User: The target is a Cullin N-terminal domain-containing protein from Mesangiospermae: MGSMERYEADFEMFFLQETASYYSRRSSSWIQEYSCPEYMKKCEESLKKEKERVTHYLHSTTEPKLVEIVQTHLLVLVAKQLLEKEHSGCSALLRDGKVDDLSSMYRLYHTIPKGLEPVVEAFRLHVTAEGNALIKQAEDAATSGSVEEEVLVKKIIDLHDKYMVYVTDCFQNNTLFHKALKEAFEIFCNKKVAGSSSAELLATFCDNLFSKAGNDKSNDESTIESTIDNVNVFF

The starting nanobody: QVQLVESGGGLVQAGGSLRLSCAASGITDNIVLFAWYRQDPGKQRALVARIFSSGFAEYDDSVKGRFTISRDNAKNTVHLQMNSLKPEDTAVYYCNALSFTRLAEYWGQGTQVTVSS

Folding the sequences together gives this model.
């Protein structure tokens, strides 16, 4: 009891304060100097090094306090600057298919209490923006001529499948990302194109698939069921 | 949305003490830290102290040993105990919260602290 209280009062508190000062300075420099992927690599290296320091030299009860300080200065306080970097932030990584970098982002933030929330928000906003762009293209086509409804529905399904792969491969099927994907699709699929919402068009497309099922019993049965399940989520 | 309401400011003689309080209301589940800032006229707000969810606190060098930040997670309140006050501590003090929801930073309205010599 007494020796632990002396460790905490005489050494640990001073060590943690100096560590906070160090990572405050490093984050300020690194956020300006490095891309988001390069910055995240520095974060992973720093967390590894600090955990090794605890293993070799410190009392094990110091580790959660030390990890919290490092995460706060390297990840929490700079989260907006990091995730929103114009050329390398979360949206850019999603646009460019940077699966390993997105996986690293997930690993770094998921261990912080509520730490995934800003990543989930960035994902939801990105998917919503891409969906809105798809709907805008369909509106422009309707102004210039007829809307090819089957083509639009297929593009919406393809977009959903694309981002579902990110949820599985980068974000470990975390339910927050599944919910974010659903929310993004609810937003843009309920916009009207040529007098019908995208949700109404999806429903019509599924009805046509059912009427054709008796003539086309190929491997597409699992695809049809998956499509119906996706559409039902939106109604 | 988070709303922050400060209290406890006022006029005190040098060497005296004040206790500032800040109550957080609304959707507070994603608040990751609280802080107190202070602002001299014509200057940017400067950090005085911040406190993590674990209770670990960081202080500006000018207030170390004199000020103590504390947090009551059950009541969603944060406090700044200010002892051995100096005329240089005269400022508007702001409560600040960082939330992971939309990466939002929330500010209170501010409370005036005036330390007379």
């Amino acid at each position: 009891m007494g020796s632990m209280e002396r460790y905490e009062a005489d050494f640990e508190m001073f060590f943690l304060q100096e560590t906070a000062s160090y990572y405050s300075r490093r984050s300020s420099s690194w956020i300006q100097e490095y891309s988001c992927p390069e910055y995240m690599k520095k974060c992973e290296e720093s967390l590894k090094k600090e955990k090794e320091r605890v293993t070799h030299y410190l009392h094990s009860t110091t580790e959660p306090k030390l990890v919290e300080i490092v995460q706060t200065h390297l990840l929490v306080l700079v989260a907006k600057q990091l995730l929103e970097k114009e050329h390398s932030g979360c949206s850019a990584l999603l646009r460019d298919g940077k699966v390993d970098d997105l996986s690293s982002m997930y690993r770094l933030y998921h261990t912080i209490p509520k730490g995934l929330e800003p990543v989930v928000e960035a994902f939801r906003l990105h998917v919503t923006a891409e969906g809105n762009a798809l709907i805008k293209q369909a509106e422009d086509a309707a102004t210039s001529g007829s809307v090819e409804e089957e083509v639009l529905v297929k593009k919406i399904i393809d977009l959903h499948d694309k981002y579902m792969v990110y949820v599985t491969d980068c974000f470990q099927n975390n339910t927050l990302f599944h919910k974010a994907l659903k929310e993004a699709f609810e937003i843009f699929c309920n916009k009207k194109v040529a007098g019908s919402s995208s949700a109404e068009l999806l429903a019509t497309f599924c009805d046509n698939l059912f009427s054709k099922a008796g003539n086309d019993k190929s491997n597409d049965e699992s695809t049809i069921e998956s499509t119906i399940d996706n559409v039902n989520v939106f109604f | 949305q988070v709303q922050l309401v400060e209290s406890g400011g006022g006029l005190v003689q040098a060497g005296g003490s004040l206790r500032l309080s800040c109550a957080a209301s609304g959707i507070t589940d994603n608040i990751v830290l609280f802080a107190w800032y202070r602002q001299d006229p014509g200057k940017q707000r400067a950090l005085v102290a911040r406190i993590f969810s674990s209770g670990f606190a960081e202080y500006d060098d000018s207030v170390k040993g004199r000020f103590t930040i504390s947090r009551d997670n059950a009541k969603n309140t944060v406090h700044l105990q200010m002892n051995s006050l100096k005329p240089e501590d005269t400022a508007v003090y702001y409560c600040n919260a960082l939330s992971f929801t939309r990466l939002a930073e929330y500010w209170g309205q501010g409370t005036q602290v005036t330390v007379s010599s």

Reply: All structures and binding effects here come from computation rather than measurement.

User: Numbering each chain sequentially, compare the nanobody mutant D29Y/F100P/L103A with the starting template: which should bind more tightly?

Reply: The template, by a wide predicted margin. In its CDR3, Phe100 rests against target Val76, Ile112, Lys114, Gly115 and Pro118, and Leu103 against target Ala79, Lys80 and Pro118. Asp29 in CDR1 only grazes target Lys114. The mutant cannot be placed reliably, perhaps because proline and alanine offer much less hydrophobic surface.

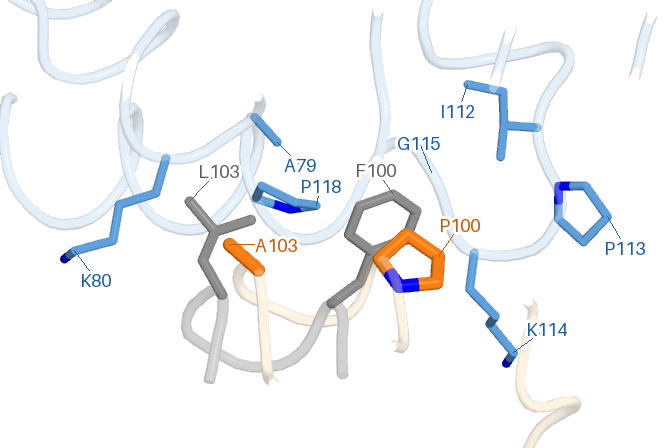
F100P and L103A near target Lys80, Lys114 and Pro118, with old side chains gray, new ones orange and target residues blue. Throughout, dashed lines are the polar contacts of just the one model drawn; the discussion ignores those that don't recur across predictions.

User: In what direction, if any, would F52K/S53Y/F100T move binding?

Reply: Sharply downward, as modelled, with no dependable pose. Phe52 in CDR2 normally lies against target Glu68, Ile69 and Thr72, while its neighbor Ser53 brushes that glutamate. Trading two contacting rings for polar side chains is a plausible cause.

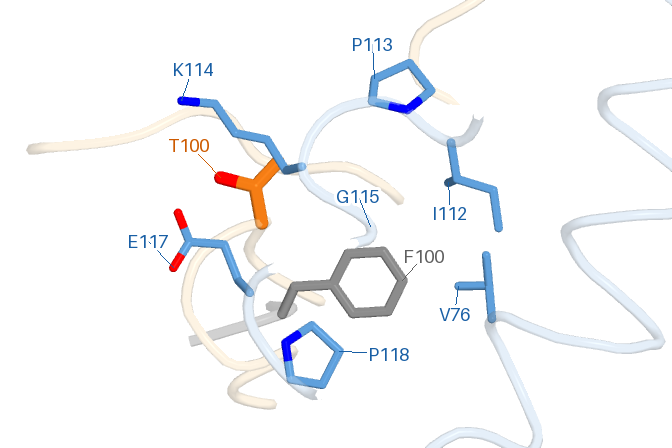
F100T overlaid on the template's pose, near target Val76, Ile112 and Lys114.

User: Which direction does binding move with N30W/R50L/R102K?

Reply: Steeply downward in the prediction. The template's Asn30 meets target Lys114, its Arg50 skims target Leu77, and its Arg102 forms a salt bridge with target Glu121, near the like-charged Arg124. Tryptophan may be too bulky, but the mutant's placement is too uncertain to tell.

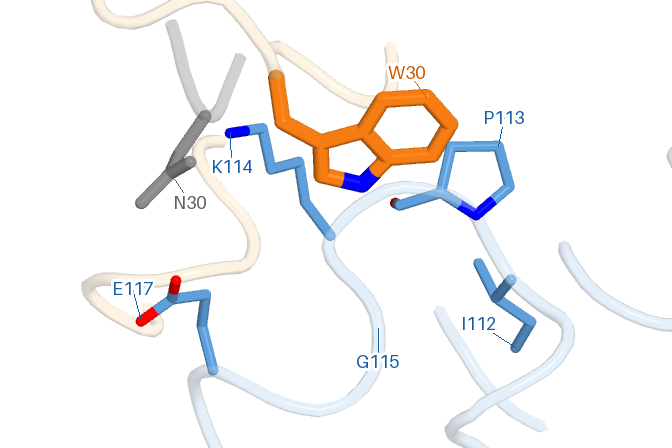
N30W superimposed on the template's pose, beside target Pro113, Lys114 and Glu117.

User: What is your best estimate: does L33Q/R50E/S53P strengthen, weaken or preserve binding?

Reply: It greatly weakens it, by this estimate. The original residues touch only lightly: Leu33 at target Thr72 and Leu77, Arg50 at Leu77, and Ser53 at Glu68. No convincing pose emerges, and such faint contacts do not explain the loss.

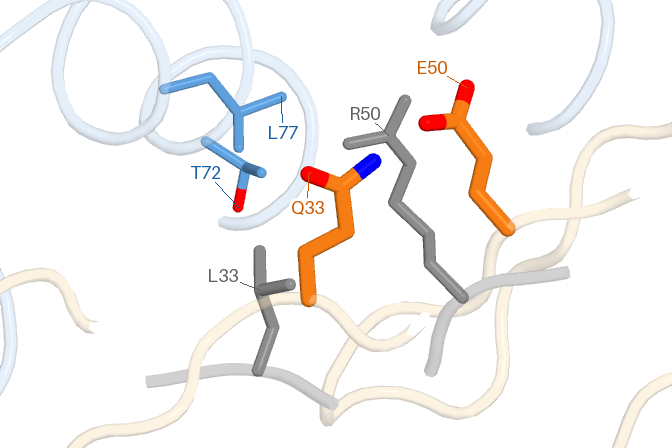
L33Q and R50E with target Thr72 and Leu77.

User: Up, down or flat: binding after L103H?

Reply: Far down, as computed. This change alone leaves the nanobody without a clear pose. The polar histidine ring probably suits target Ala79, Pro118 and the hydrocarbon stem of Lys80 less well than leucine does.

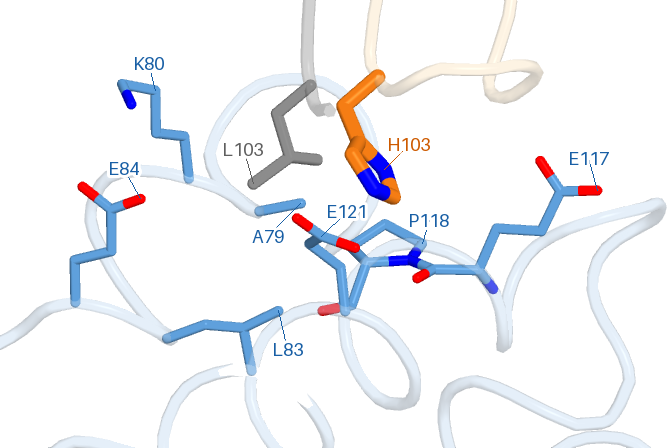
L103H among target Ala79, Lys80, Leu83 and Pro118.

User: Which should bind more tightly, F52R/S54N/F100L or the template?

Reply: The template is predicted to, by far. The mutant replaces two contacting rings and Ser54, which hydrogen-bonds to target Glu68. Its own contacts are uncertain, and no single change can take the blame.

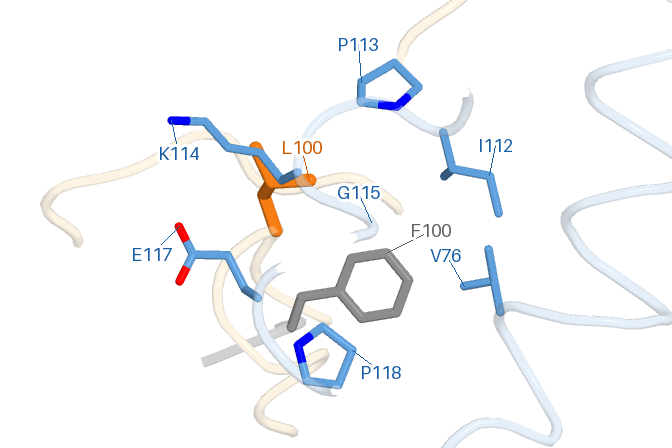
F100L laid over the template's pose, near target Val76, Lys114 and Pro118.

User: In what direction, if any, would D29Q move binding?

Reply: Strongly downward, by prediction, leaving no trustworthy pose. The binder's Asp29 hardly reaches target Lys114, so packing does not explain this. Losing a negative charge near that lysine might matter.

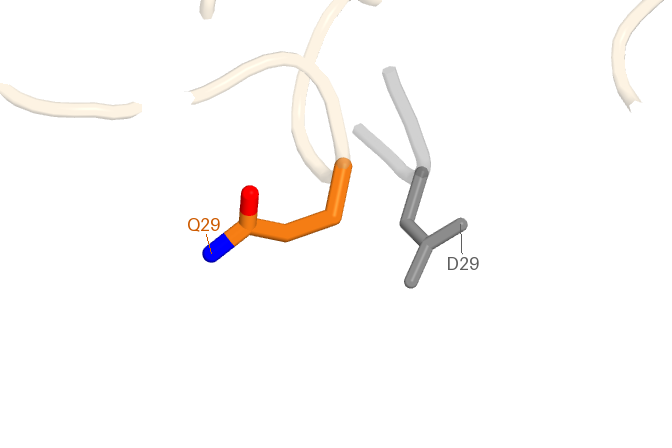
D29Q, with no target residue close enough to draw.

User: Which way does binding move with N30R?

Reply: A long way down, as modelled. The template's Asn30 sits against target Lys114, where a long, positive arginine could bring crowding or repulsion. That remains an inference, since the mutant has no settled placement.

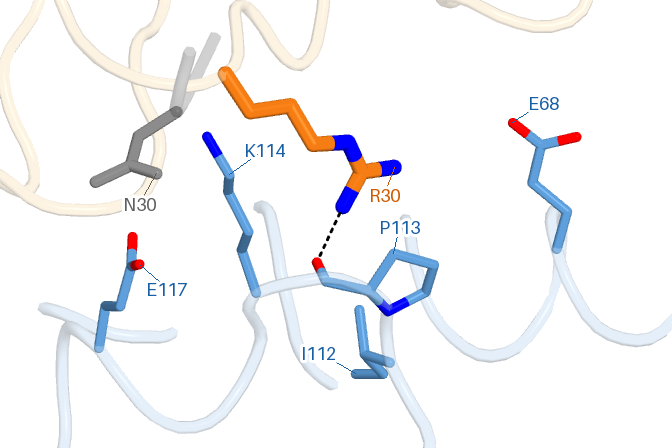
N30R with target Glu68, Lys114 and Glu117.

User: Would you estimate that V32I/F52W/S53N strengthens, weakens or preserves binding?

Reply: It weakens it severely, by this estimate, and the pose is unresolved. Val32 in CDR1 originally just reaches target Val76 and Pro113. All three side chains grow, and tryptophan may fit poorly against the target helix bearing Glu68 and Thr72.

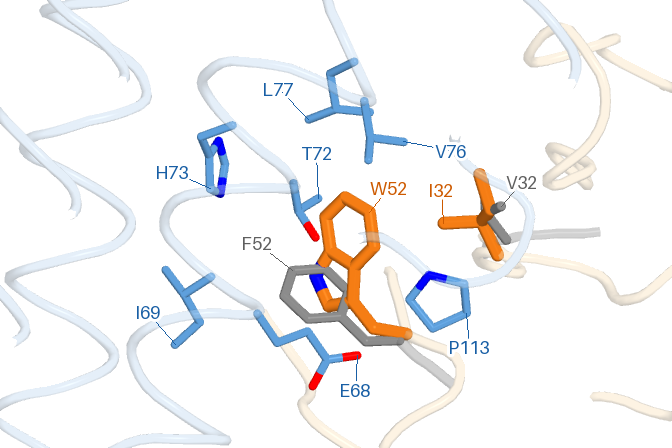
F52W and V32I overlaid on the template's pose, near target Glu68, Thr72 and Val76.

User: Up, down or flat after R50T/F52R/L103S?

Reply: Predicted binding is far down, with no reliable pose, so the starting design remains the template. Polar residues replace the binder's Phe52 and Leu103, probably undermining two hydrophobic contacts at once.

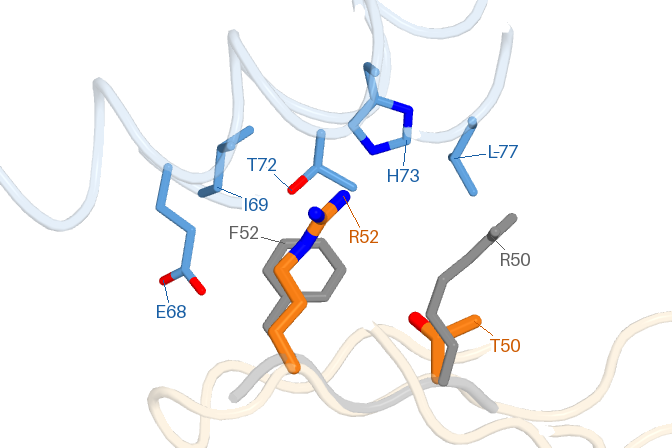
F52R and R50T superimposed on the template's pose, beside target Ile69, Thr72 and Leu77.

User: Compare F52L with the template: which should bind more tightly?

Reply: The mutant, by a large predicted margin, and it becomes the template. Leu52 keeps contact with target Glu68 and Thr72 but gives up Ile69. Elsewhere, binder Leu33 settles against target Leu77, binder Glu58 gains packing with target Ala20 and His73, and binder Arg102 no longer sits close to target Arg124. A smaller side chain that is still hydrophobic may let the surrounding surface seat better.

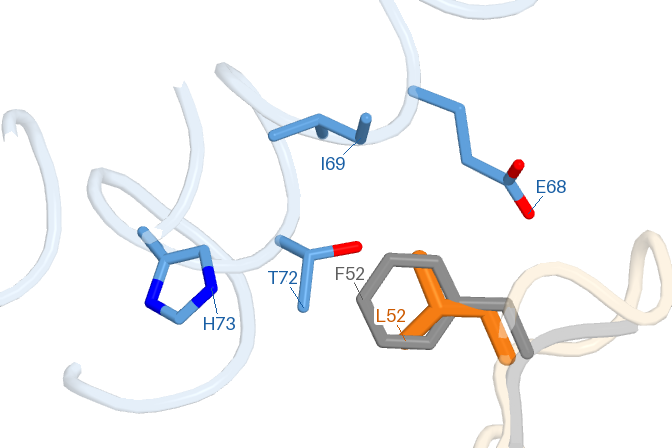
F52L with target Glu68, Ile69, Thr72 and His73.

User: In what direction, if any, would S53R/S54A/L98E move binding from there?

Reply: Sharply downward, as computed. Arg53 reaches target Pro113, and both it and Ala54 make backbone hydrogen bonds with target Glu68, but the Ser54 hydroxyl is gone. In CDR3, Leu98 leans on target Val76, whereas Glu98 merely grazes Leu77. Binder Asp29 also loses its backbone hydrogen bond to target Lys114. The missing hydroxyl and a charge beside a hydrophobic patch may outweigh the gains.

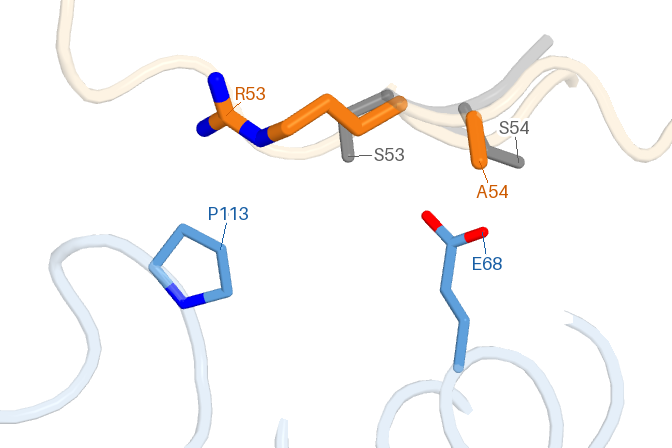
S53R and S54A with target Glu68 and Pro113.

User: Which direction does binding move with N30D/R50Y/R102K?

Reply: Far downward in the prediction, so the F52L template stays. Asp30 turns a faint contact into a salt bridge with target Lys114. Tyr50 trades target Leu77 for Thr72 and His73, hydrogen-bonding to the latter, and Lys102 makes fuller contact with target Glu121. However, binder Asp29 loses its bond to target Lys114, and binder Phe56 and Glu58 lose packing with target Leu16 and His73, respectively. These mixed shifts do not clearly explain so large a drop.

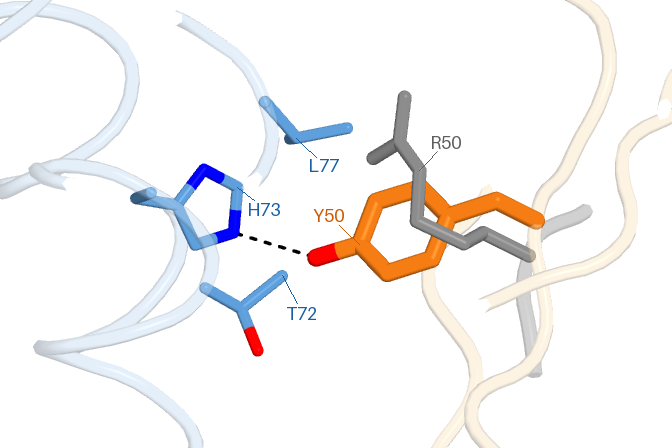
R50Y with target Thr72, His73 and Leu77.

User: What is your best estimate: does V32A/S53P/F100L strengthen, weaken or preserve binding?

Reply: It strengthens it, by this estimate, and all three changes are kept. Ala32 only brushes target Val76, and Pro53, like the serine, barely meets target Glu68. Leu100 covers less than phenylalanine, retaining target Val76 and Lys114. Binder Leu33 gains target Thr72 and Val76, and binder Leu52 recovers target Ile69, although the bond from binder Asp29 is lost. Smaller side chains may allow a closer fit to the helix. S53P and F100L also appear in unfavorable mutants, so context probably matters, and no change earns the credit alone.

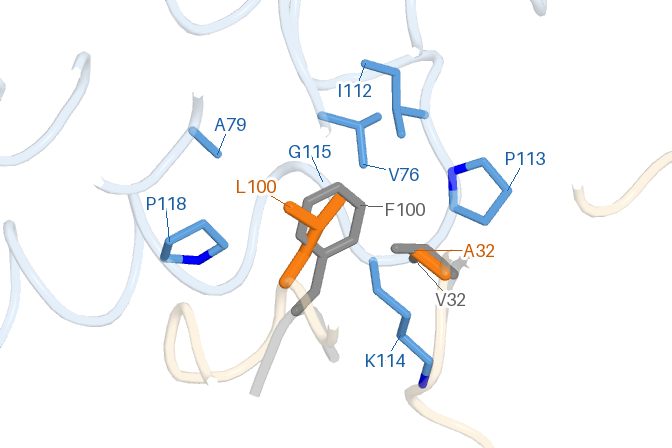
F100L and V32A near target Val76, Pro113 and Lys114.

User: Which design comes out best, and what does this target want?

Reply: V32A/F52L/S53P/F100L, predicted to bind far better than the start, with a confidently modelled interface: QVQLVESGGGLVQAGGSLRLSCAASGITDNIALFAWYRQDPGKQRALVARILPSGFAEYDDSVKGRFTISRDNAKNTVHLQMNSLKPEDTAVYYCNALSLTRLAEYWGQGTQVTVSS

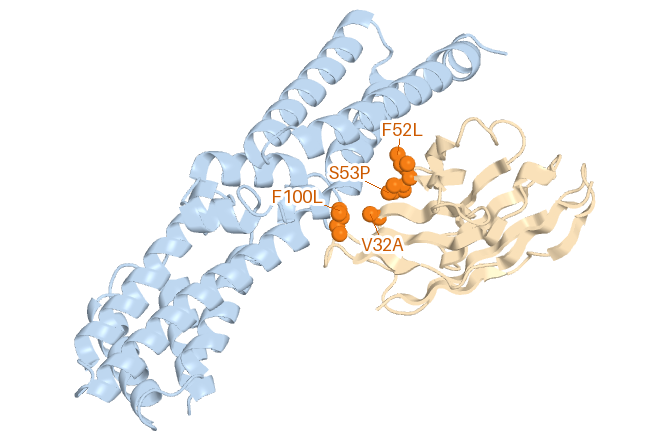
The final complex, with the target pale blue, the binder pale orange and the changed side chains as orange spheres.

The predictions favor moderately sized hydrophobic side chains along the target's helical surface. Binder Leu52 covers target Glu68, Ile69 and Thr72, and is the only change shown to help alone. Binder Leu33 and Leu98 share target Val76 and Leu77, while binder Leu100 spans target Val76 and Lys114. At either side, binder Phe56 meets target Met13, Leu16, Gln17 and Ile69, and binder Leu103 meets target Ala79, Lys80, Leu83, Glu84 and Pro118. The binder's polar Ser54, Glu58 and Thr101 add hydrogen bonds to target Glu68, His73 and Glu117, respectively.

In the binder, the predictions disfavor His103, Gln29 and Arg30, each costly alone. Positive charge or tryptophan at 52 and glutamate at 98 also look risky, though they appear only in combinations. Overall, they favor preserving the leucine-rich surface over adding bulk or charge.